# Side-chain chemistry of a minibinder against a DUF4242 protein

The site on this bacterial DUF4242 domain-containing protein posed a mixed chemical problem. Loops bearing valine, proline and phenylalanine lay beside a helix with both acidic and basic side chains, so a binder had to cover nonpolar surface while accommodating charges of either sign.

Target sequence: MPKYIIERDVPGVGSLSLREQKAGALKSLRAVKELGIQWQQSYICGNKTFCVYIADNKDIVRKHAERSGFPATKITEVKTMHDPTTAEMPINESTPDPPID

Starting minibinder, 77 residues: SAEMRREGLLAPGQYIMAAVLIEAAERGLSHEEAVEIFARRVRAKISDPDVQRDLEDRFRAMSDEEFEREARELAAQ

The predicted pose of the binder on its target:
């Protein structure tokens, strides 16, 4: 199943109390159970959130955002993930590599 | 869009609302009592009076049945 990053503008989200953060997480858990999507993690910035889900398609992710009351500003499909172990990956000579940033 | 920008301004209120609903279930608060707590917390964290009013109106507009169901479901997790 594909992975998606949901970007939301949420002014002041980084300054919410621990009780408010927990309440938000409980609301999210209810919504993902109802839609059968997998919440991986969320990154809470000062005024934005970046939430990572695994779901069948982009439309289900958009529906989750609408039902949760937090419409997505942008939904982007993840093609691959890099971490330090990516530098240890064997070279695949038969497949062109994506551009390195 | 103006509509997306307004929804973004309301979004922190959704977190505050969820926290008040859970507190209401934990303390046995009535909907009216919860509205007063919500209004104080919204006014403490959100400076725009139009956004404050919209959030308070949305919470107040919940029926007592909807309020009790939402509070119970969030607190049960």
């Amino acid at each position: 199943m594909p992975k998606y990053i949901i970007e939301r503008d949420v002014p002041g989200v980084g300054s919410l109390s621990l009780r408010e953060q927990k309440a938000g997480a409980l609301k999210s858990l209810r919504a993902v159970k109802e839609l059968g999507i997998q919440w991986q993690q969320s990154y809470i910035c000062g005024n934005k959130t970046f939430c990572v889900y695994i779901a069948d398609n982009k439309d289900i992710v958009r529906k989750h955002a609408e039902r949760s009351g937090f419409p997505a500003t942008k939904i982007t499909e993840v093609k691959t993930m890099h971490d330090p172990t990516t530098a240890e990956m064997p070279i695949n000579e038969s497949t062109p590599d994506p551009p390195i940033d | 869009s103006a509509e997306m920008r307004r929804e973004g301004l309301l979004a922190p209120g959704q977190y505050i609302m969820a926290a008040v609903l859970i507190e209401a279930a934990e303390r046995g608060l009535s909907h009216e009592e919860a509205v007063e707590i919500f209004a104080r917390r919204v006014r403490a964290k959100i400076s725009d009076p139009d956004v404050q009013r919209d959030l308070e109106d949305r919470f107040r507009a919940m029926s007592d049945e909807e309020f009790e169901r939402e509070a119970r479901e969030l607190a049960a997790q």

The binder's first helix lay across the target's loops and helix, its second helix reached target Glu20, and its fourth helix and terminus met target Leu26, Lys27 and Arg30. All structures and binding outcomes were computed rather than measured, and may be mistaken. Each design was built on, and compared with, the best design so far.

## 1. P12A

Pro12, in the binder's first helix, rested against target Val10 and Pro11. With alanine there, computed binding went up greatly, and the edit was kept.

Ala12 only grazed those residues, while binder Leu9 now met target Pro11 and binder Gln14 lost its hydrogen bond to target Lys27. Proline lacks the backbone amide hydrogen that helices use, so alanine probably allowed a more regular, better seated helix.

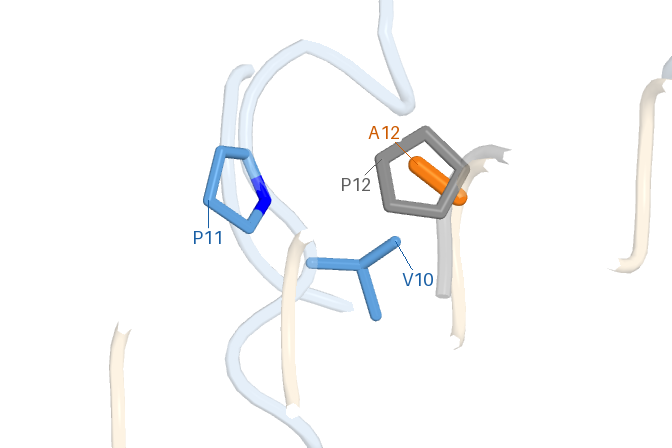
P12A is shown with the old side chain in gray, the new one in orange, and target Val10 and Pro11 in blue. Throughout, dashed lines are the polar contacts of just the one model drawn; the description keeps to bonds found in a majority of the models.

## 2. M4L + R5I + A19E

Binder Met4 brushed target Asp9 and Thr73, binder Arg5 brushed target Pro11, and binder Ala19 sat against target Glu20. The design ranked far lower and was discarded.

No reliable binding arrangement emerged. A larger, acidic side chain facing target Glu20 could have caused crowding and repulsion, although the edits were not separated.

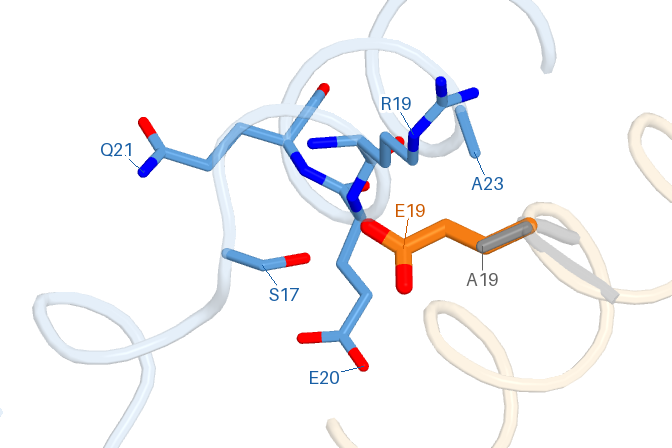
A19E is overlaid on the earlier design's pose, near target Arg19, Glu20 and Ala23.

## 3. Q14L + K45R + Q52R

Binder Gln14 lay against target Gly69 and Phe70. Binder Lys45 both packed and formed a salt bridge with target Glu20, while binder Gln52 had no lasting contact. Computed binding went down sharply, and the edits were dropped.

Leu14 kept the same neighbours, Arg45 kept the salt bridge without the packing, and Arg52 stayed off the interface. Lost polarity at position 14 or a poorer fit at position 45 may have contributed.

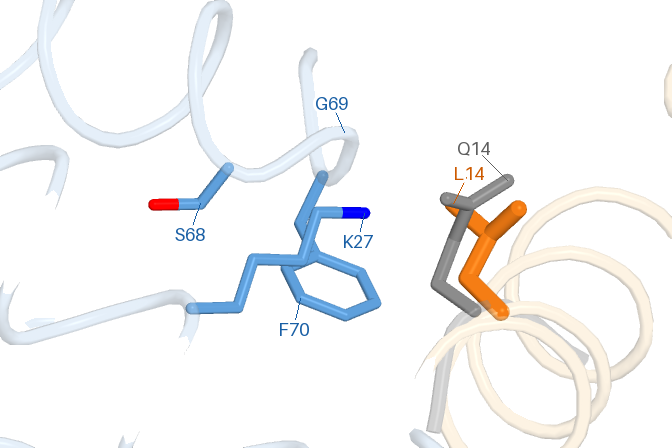
Q14L appears with target Lys27, Ser68, Gly69 and Phe70.

## 4. Q14E + I22R + L74F

Binder Gln14 touched target Gly69 and Phe70, binder Ile22 covered target Ala23 and Leu26, and binder Leu74 leaned on target Lys27 and Arg30. This combination ranked far lower and was not retained.

The complex was too uncertain to assign contacts. Arginine may have been ill suited to a nonpolar patch flanked by positive charges, but either other edit could also have interfered.

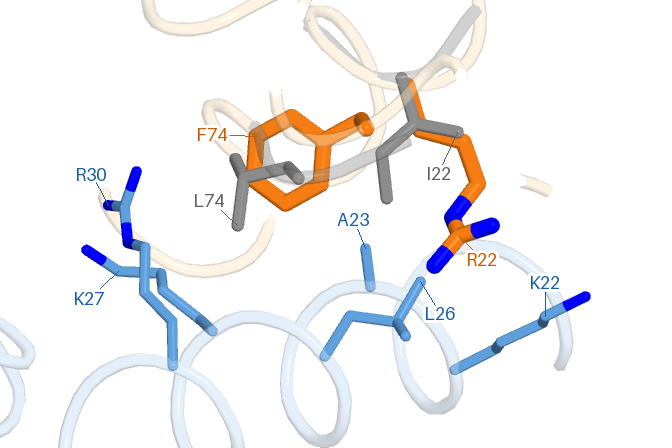
I22R + L74F is superimposed on the earlier design's pose, beside target Ala23, Leu26, Lys27 and Arg30.

## 5. A19Q

Binder Ala19, whose methyl group met target Glu20, was edited alone. Computed binding went down steeply, so alanine stayed.

The binder could no longer be placed with confidence. Because glutamine is neutral, the result suggested a shortage of room, which would also have penalised the glutamate in design 2.

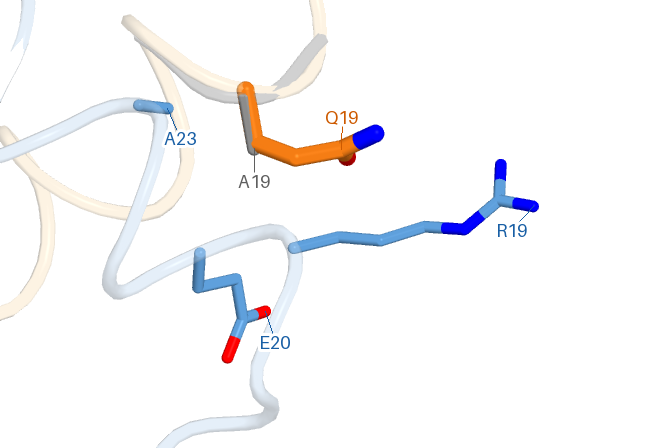
A19Q is drawn with target Arg19, Glu20 and Ala23.

## 6. Y15F

Binder Tyr15 nestled among target Val13, Leu16, Gly24 and Phe70. Removing its hydroxyl left the ranking essentially unchanged, and the edit was not adopted.

Phe15 met the same residues, implying that the aromatic ring supplied the useful contact in this nonpolar pocket.

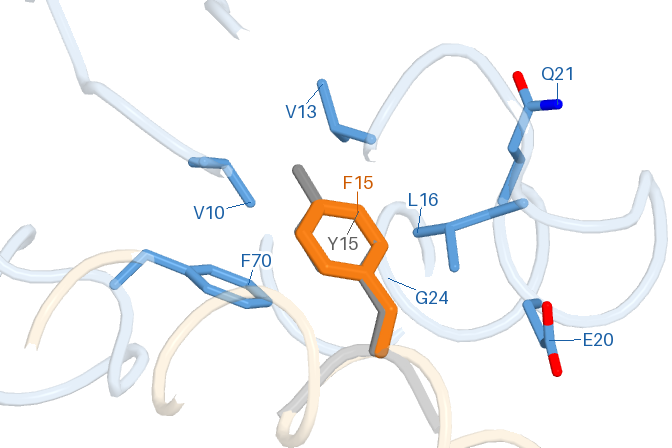
Y15F is shown among target Val13, Leu16, Gly24 and Phe70.

## 7. Y15F + M17R + D57R

The pocket edit at binder Tyr15 was combined with arginines replacing binder Met17 and Asp57, neither of which steadily touched the target. The design ranked lower and was set aside.

Phe15 kept the pocket contacts and added target Glu20, while Arg57 made none. Arg17 approached target Lys27, and binder Glu70 lost its salt bridge to target Arg30. Since Y15F alone had been neutral, repulsion between Arg17 and the target lysine was a plausible cause.

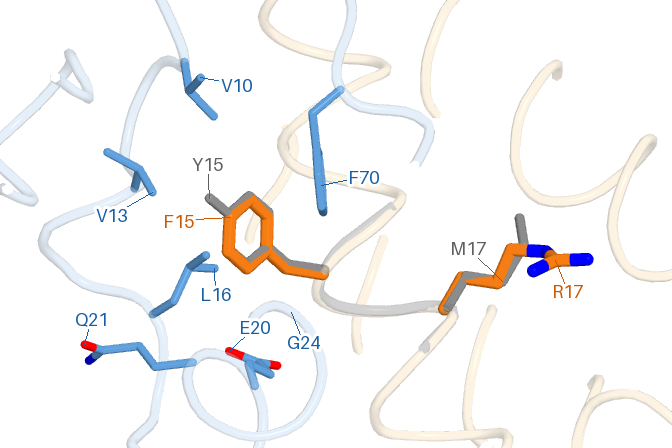
Y15F + M17R appears with target Val13, Leu16, Glu20, Gly24 and Phe70.

## 8. E36R

Glu36, on the binder's second helix, had no persistent target contact. Computed binding held about level after the charge reversal, and glutamate was retained.

Arg36 was equally uninvolved, presumably lying too far from the target for its charge to matter.

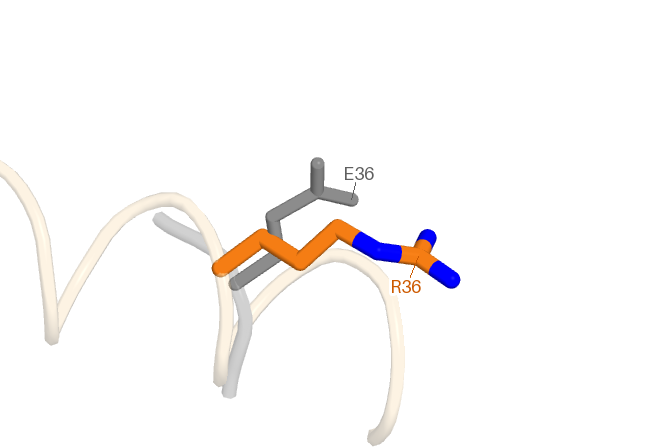
E36R is shown with no target residue near enough to draw.

## 9. L9M + E70Y + Q77Y

Binder Leu9 touched target Pro11, and binder Glu70 paired with target Arg30. The binder's terminal Gln77 lay against target Leu26 and Arg30 and hydrogen-bonded to their backbone. The edits sent computed binding far down and were rejected.

No dependable pose was obtained. The bulky tyrosines may have disrupted the polar contacts around target Arg30, though a cost from L9M could not be excluded.

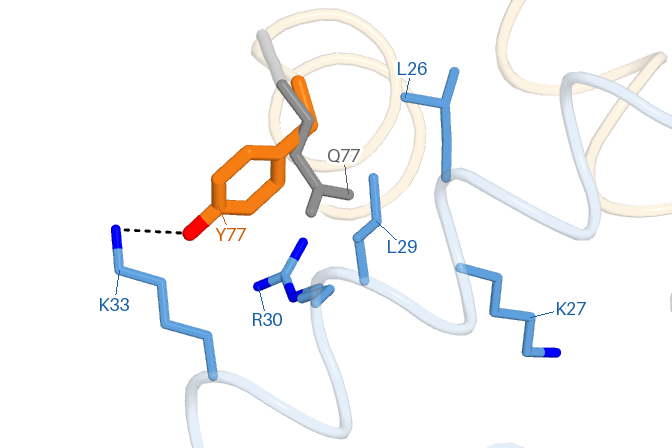
Q77Y is drawn beside target Leu26, Lys27, Leu29 and Arg30.

## 10. A12G + K45Q + L74Q

Binder Ala12 skimmed target Val10 and Pro11, binder Lys45 paired with target Glu20, and binder Leu74 rested on target Lys27 and Arg30. The design ranked far below the best design so far, which stood.

Its placement was unresolved. Each edit had a possible cost: glycine loosens helices, Gln45 lacked the charge for a salt bridge, and Gln74 offered less nonpolar surface.

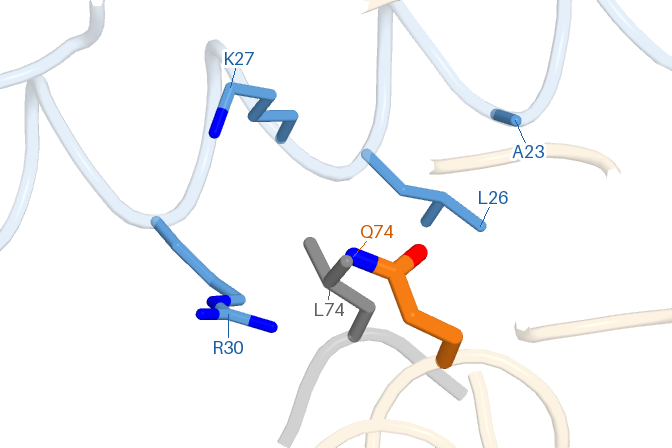
L74Q appears near target Ala23, Leu26, Lys27 and Arg30.

## 11. M4R + E7I + Q14N

Binder Met4 made glancing contact with target Asp9 and Thr73, as binder Glu7 did with target Pro71. Binder Gln14 lay against target Gly69 and Phe70. Computed binding went up, and all three edits were carried forward.

Arg4 settled against target Thr73 and Ile7 against target Pro71. Asn14 still touched target Phe70 and now hydrogen-bonded to the backbone of target Gly69. The shorter amide and added packing both plausibly suited this loop, but no edit could be credited individually.

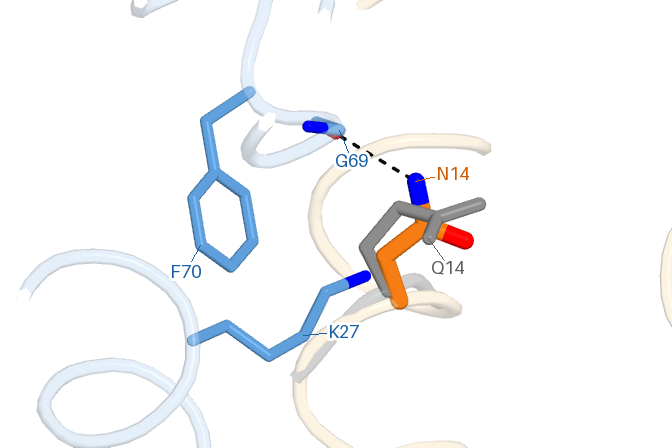
Q14N is shown with target Lys27, Gly69 and Phe70.

## 12. Y15F + D54E + F59L

Binder Tyr15 now contacted target Val13, Leu16, Gln21, Gly24 and Phe70, whereas Asp54 and Phe59, in the binder's third helix, had no stable target partner. The design ranked higher and became the best design so far.

Phe15 kept those contacts except target Gln21, and Glu54 and Leu59 gained none. The contacts did not explain the improvement, particularly as Y15F alone had earlier been neutral.

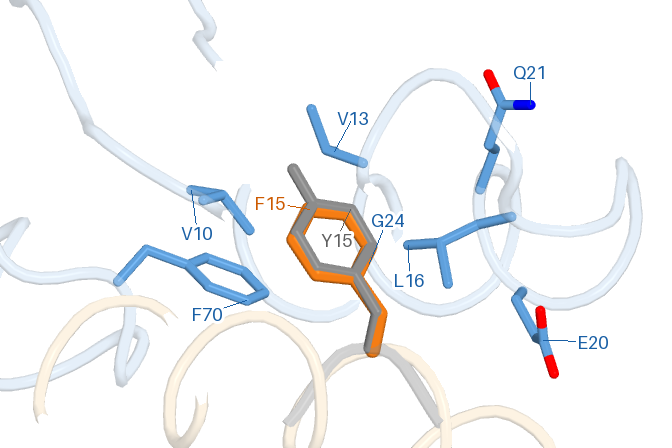
Y15F is drawn among target Val13, Leu16, Gln21, Gly24 and Phe70.

## 13. L9M + K45R + E70Y

Binder Leu9 sat on target Pro11, while binder Lys45 and Glu70 formed salt bridges with target Glu20 and Arg30, respectively. Computed binding went down markedly, and nothing was kept.

Met9 scarcely reached target Pro11, Arg45 retained its salt bridge but not its packing, and Tyr70 touched target Arg30 without charge pairing. Binder Ile16 lost contact with target Glu20. These losses apparently outweighed added contacts of binder Asn14 with target Phe70 and binder Phe15 with target Val10.

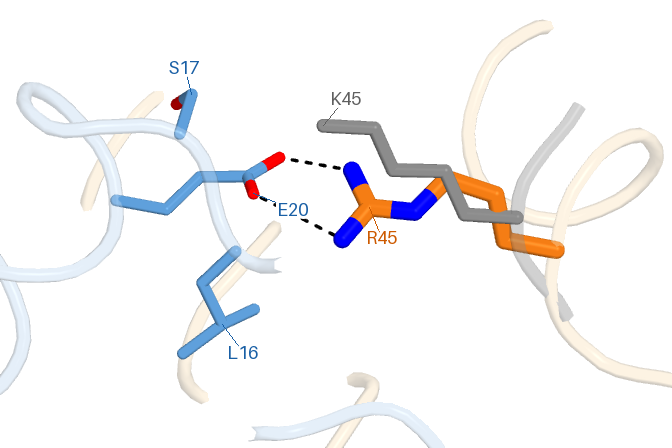
K45R appears beside target Leu16, Ser17 and Glu20.

## 14. D57R + E68R + A71S

Asp57, Glu68 and Ala71, in the binder's third and fourth helices, did not consistently touch the target. The ranking hardly moved, and the edits were left out.

None of the replacements engaged the target, suggesting that added positive charge mattered little away from the interface.

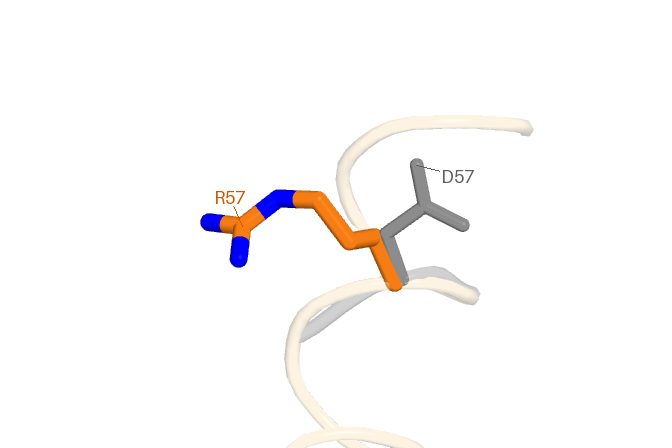
D57R is shown without target residues, none being close enough to draw.

## 15. E73D

Binder Glu73 formed a salt bridge with target Arg30. With aspartate, computed binding stayed about the same, and glutamate remained.

The shorter Asp73 made only marginal contact with that arginine. This salt bridge seemed dispensable, perhaps because binder Glu70 offered another partner.

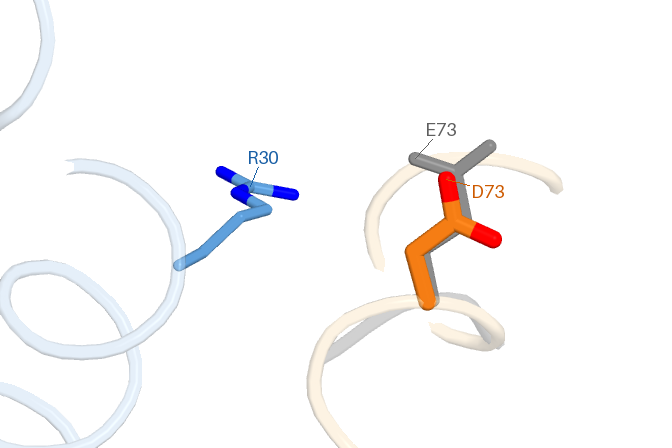
E73D is drawn with target Arg30.

## 16. A12E + N14L + A19E

Binder Ala12 lightly touched target Val10 and Pro11, binder Asn14 hydrogen-bonded to the backbone of target Gly69, and binder Ala19 abutted target Glu20. The design ranked much lower and was abandoned.

No trustworthy complex was predicted. Leucine's side chain cannot hydrogen-bond, and Glu12 would have faced nonpolar residues. Judging from design 5, enlarging position 19 might alone have sufficed.

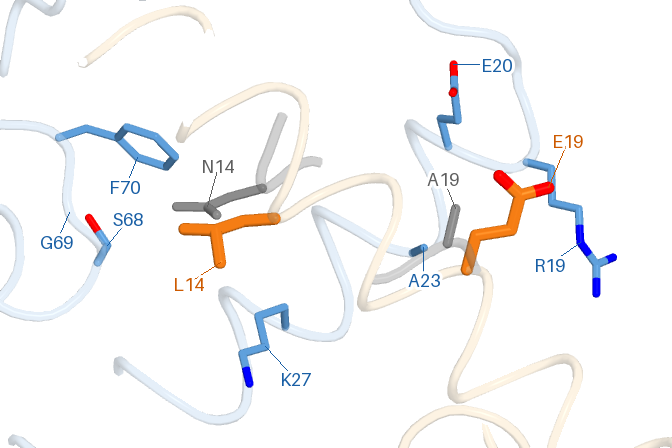
N14L + A19E appears with target Glu20, Ala23, Gly69 and Phe70.

## 17. G8L + F15R + I22M

Binder Gly8 grazed target Asp9, Val10 and Pro11, binder Phe15 filled the nonpolar pocket, and binder Ile22 touched target Ala23. Computed binding went down heavily, leaving the best design so far unchanged.

The binder's position became uncertain. Burying arginine's charge in the pocket would probably have been costly, although crowding by Leu8 or altered packing by Met22 remained possible.

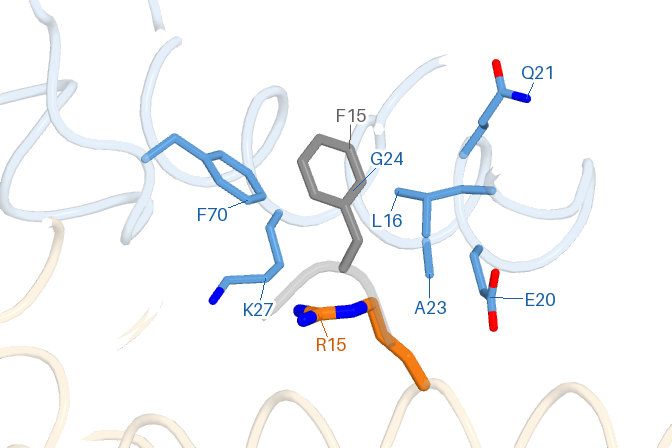
F15R is laid onto the earlier design's pose, among target Leu16, Glu20, Gly24 and Phe70.

## 18. K45R

Binder Lys45 lay along target Glu20 and paired with its charge. Arginine alone ranked lower, so lysine was kept.

The salt bridge survived, but neither Arg45 nor binder Ile16 packed against target Glu20, although binder Asn14 gained contact with target Phe70. The broad guanidinium group probably fitted less well than lysine's slender chain, consistent with designs 3 and 13.

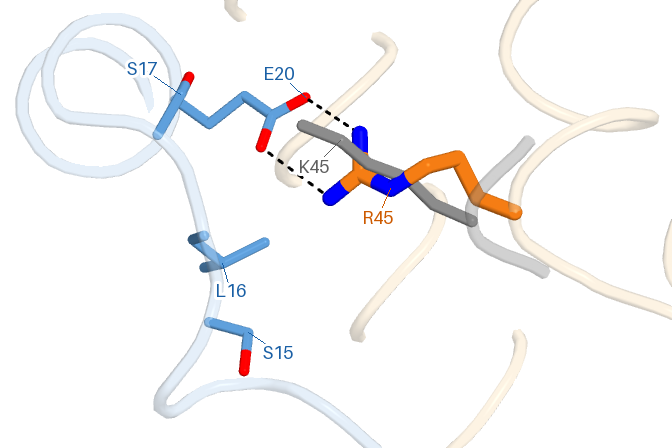
K45R is shown near target Ser15, Leu16, Ser17 and Glu20.

## What the target wanted from a binder

Design 12 was the best overall. It carried M4R + E7I + P12A + Q14N + Y15F + D54E + F59L, ranked far higher than the start and had a confidently predicted interface.

Final sequence: SAERRRIGLLAAGNFIMAAVLIEAAERGLSHEEAVEIFARRVRAKISDPDVQRELEDRLRAMSDEEFEREARELAAQ

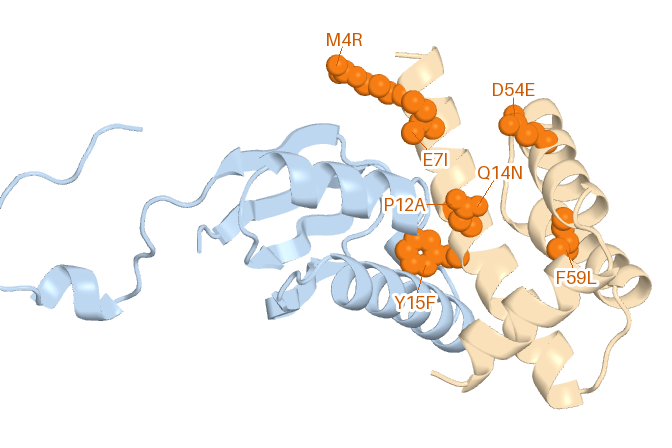
The whole final complex is shown with the target in pale blue, the binder in pale orange and side chains differing from the start as orange spheres.

The predictions favored a largely nonpolar face on the binder's first helix. At its centre, phenylalanine or tyrosine at position 15 filled the pocket of target Val13, Leu16, Gly24 and Phe70. Binder Ile7, Leu9 and Ala11 covered target Pro71, Pro11 and Val10, respectively, and binder Ala18 and Ile22 covered target Ala23. Single edits supported three binder choices most directly: alanine over proline at 12, alanine over the larger glutamine at 19, and lysine over arginine at 45, the last two facing target Glu20.

With less certainty, because the edits came in groups, the predictions favored a short amide at binder position 14 for the backbone of target Gly69, and an acid at 70, leucine at 74 and glutamine at 77 around target Leu26, Lys27 and Arg30. They tolerated a shorter acid at binder position 73 and charge changes away from the interface. They argued against bulk at binder position 19 and, more tentatively, against arginine at 15, 17 or 22 and tyrosine at 70 or 77.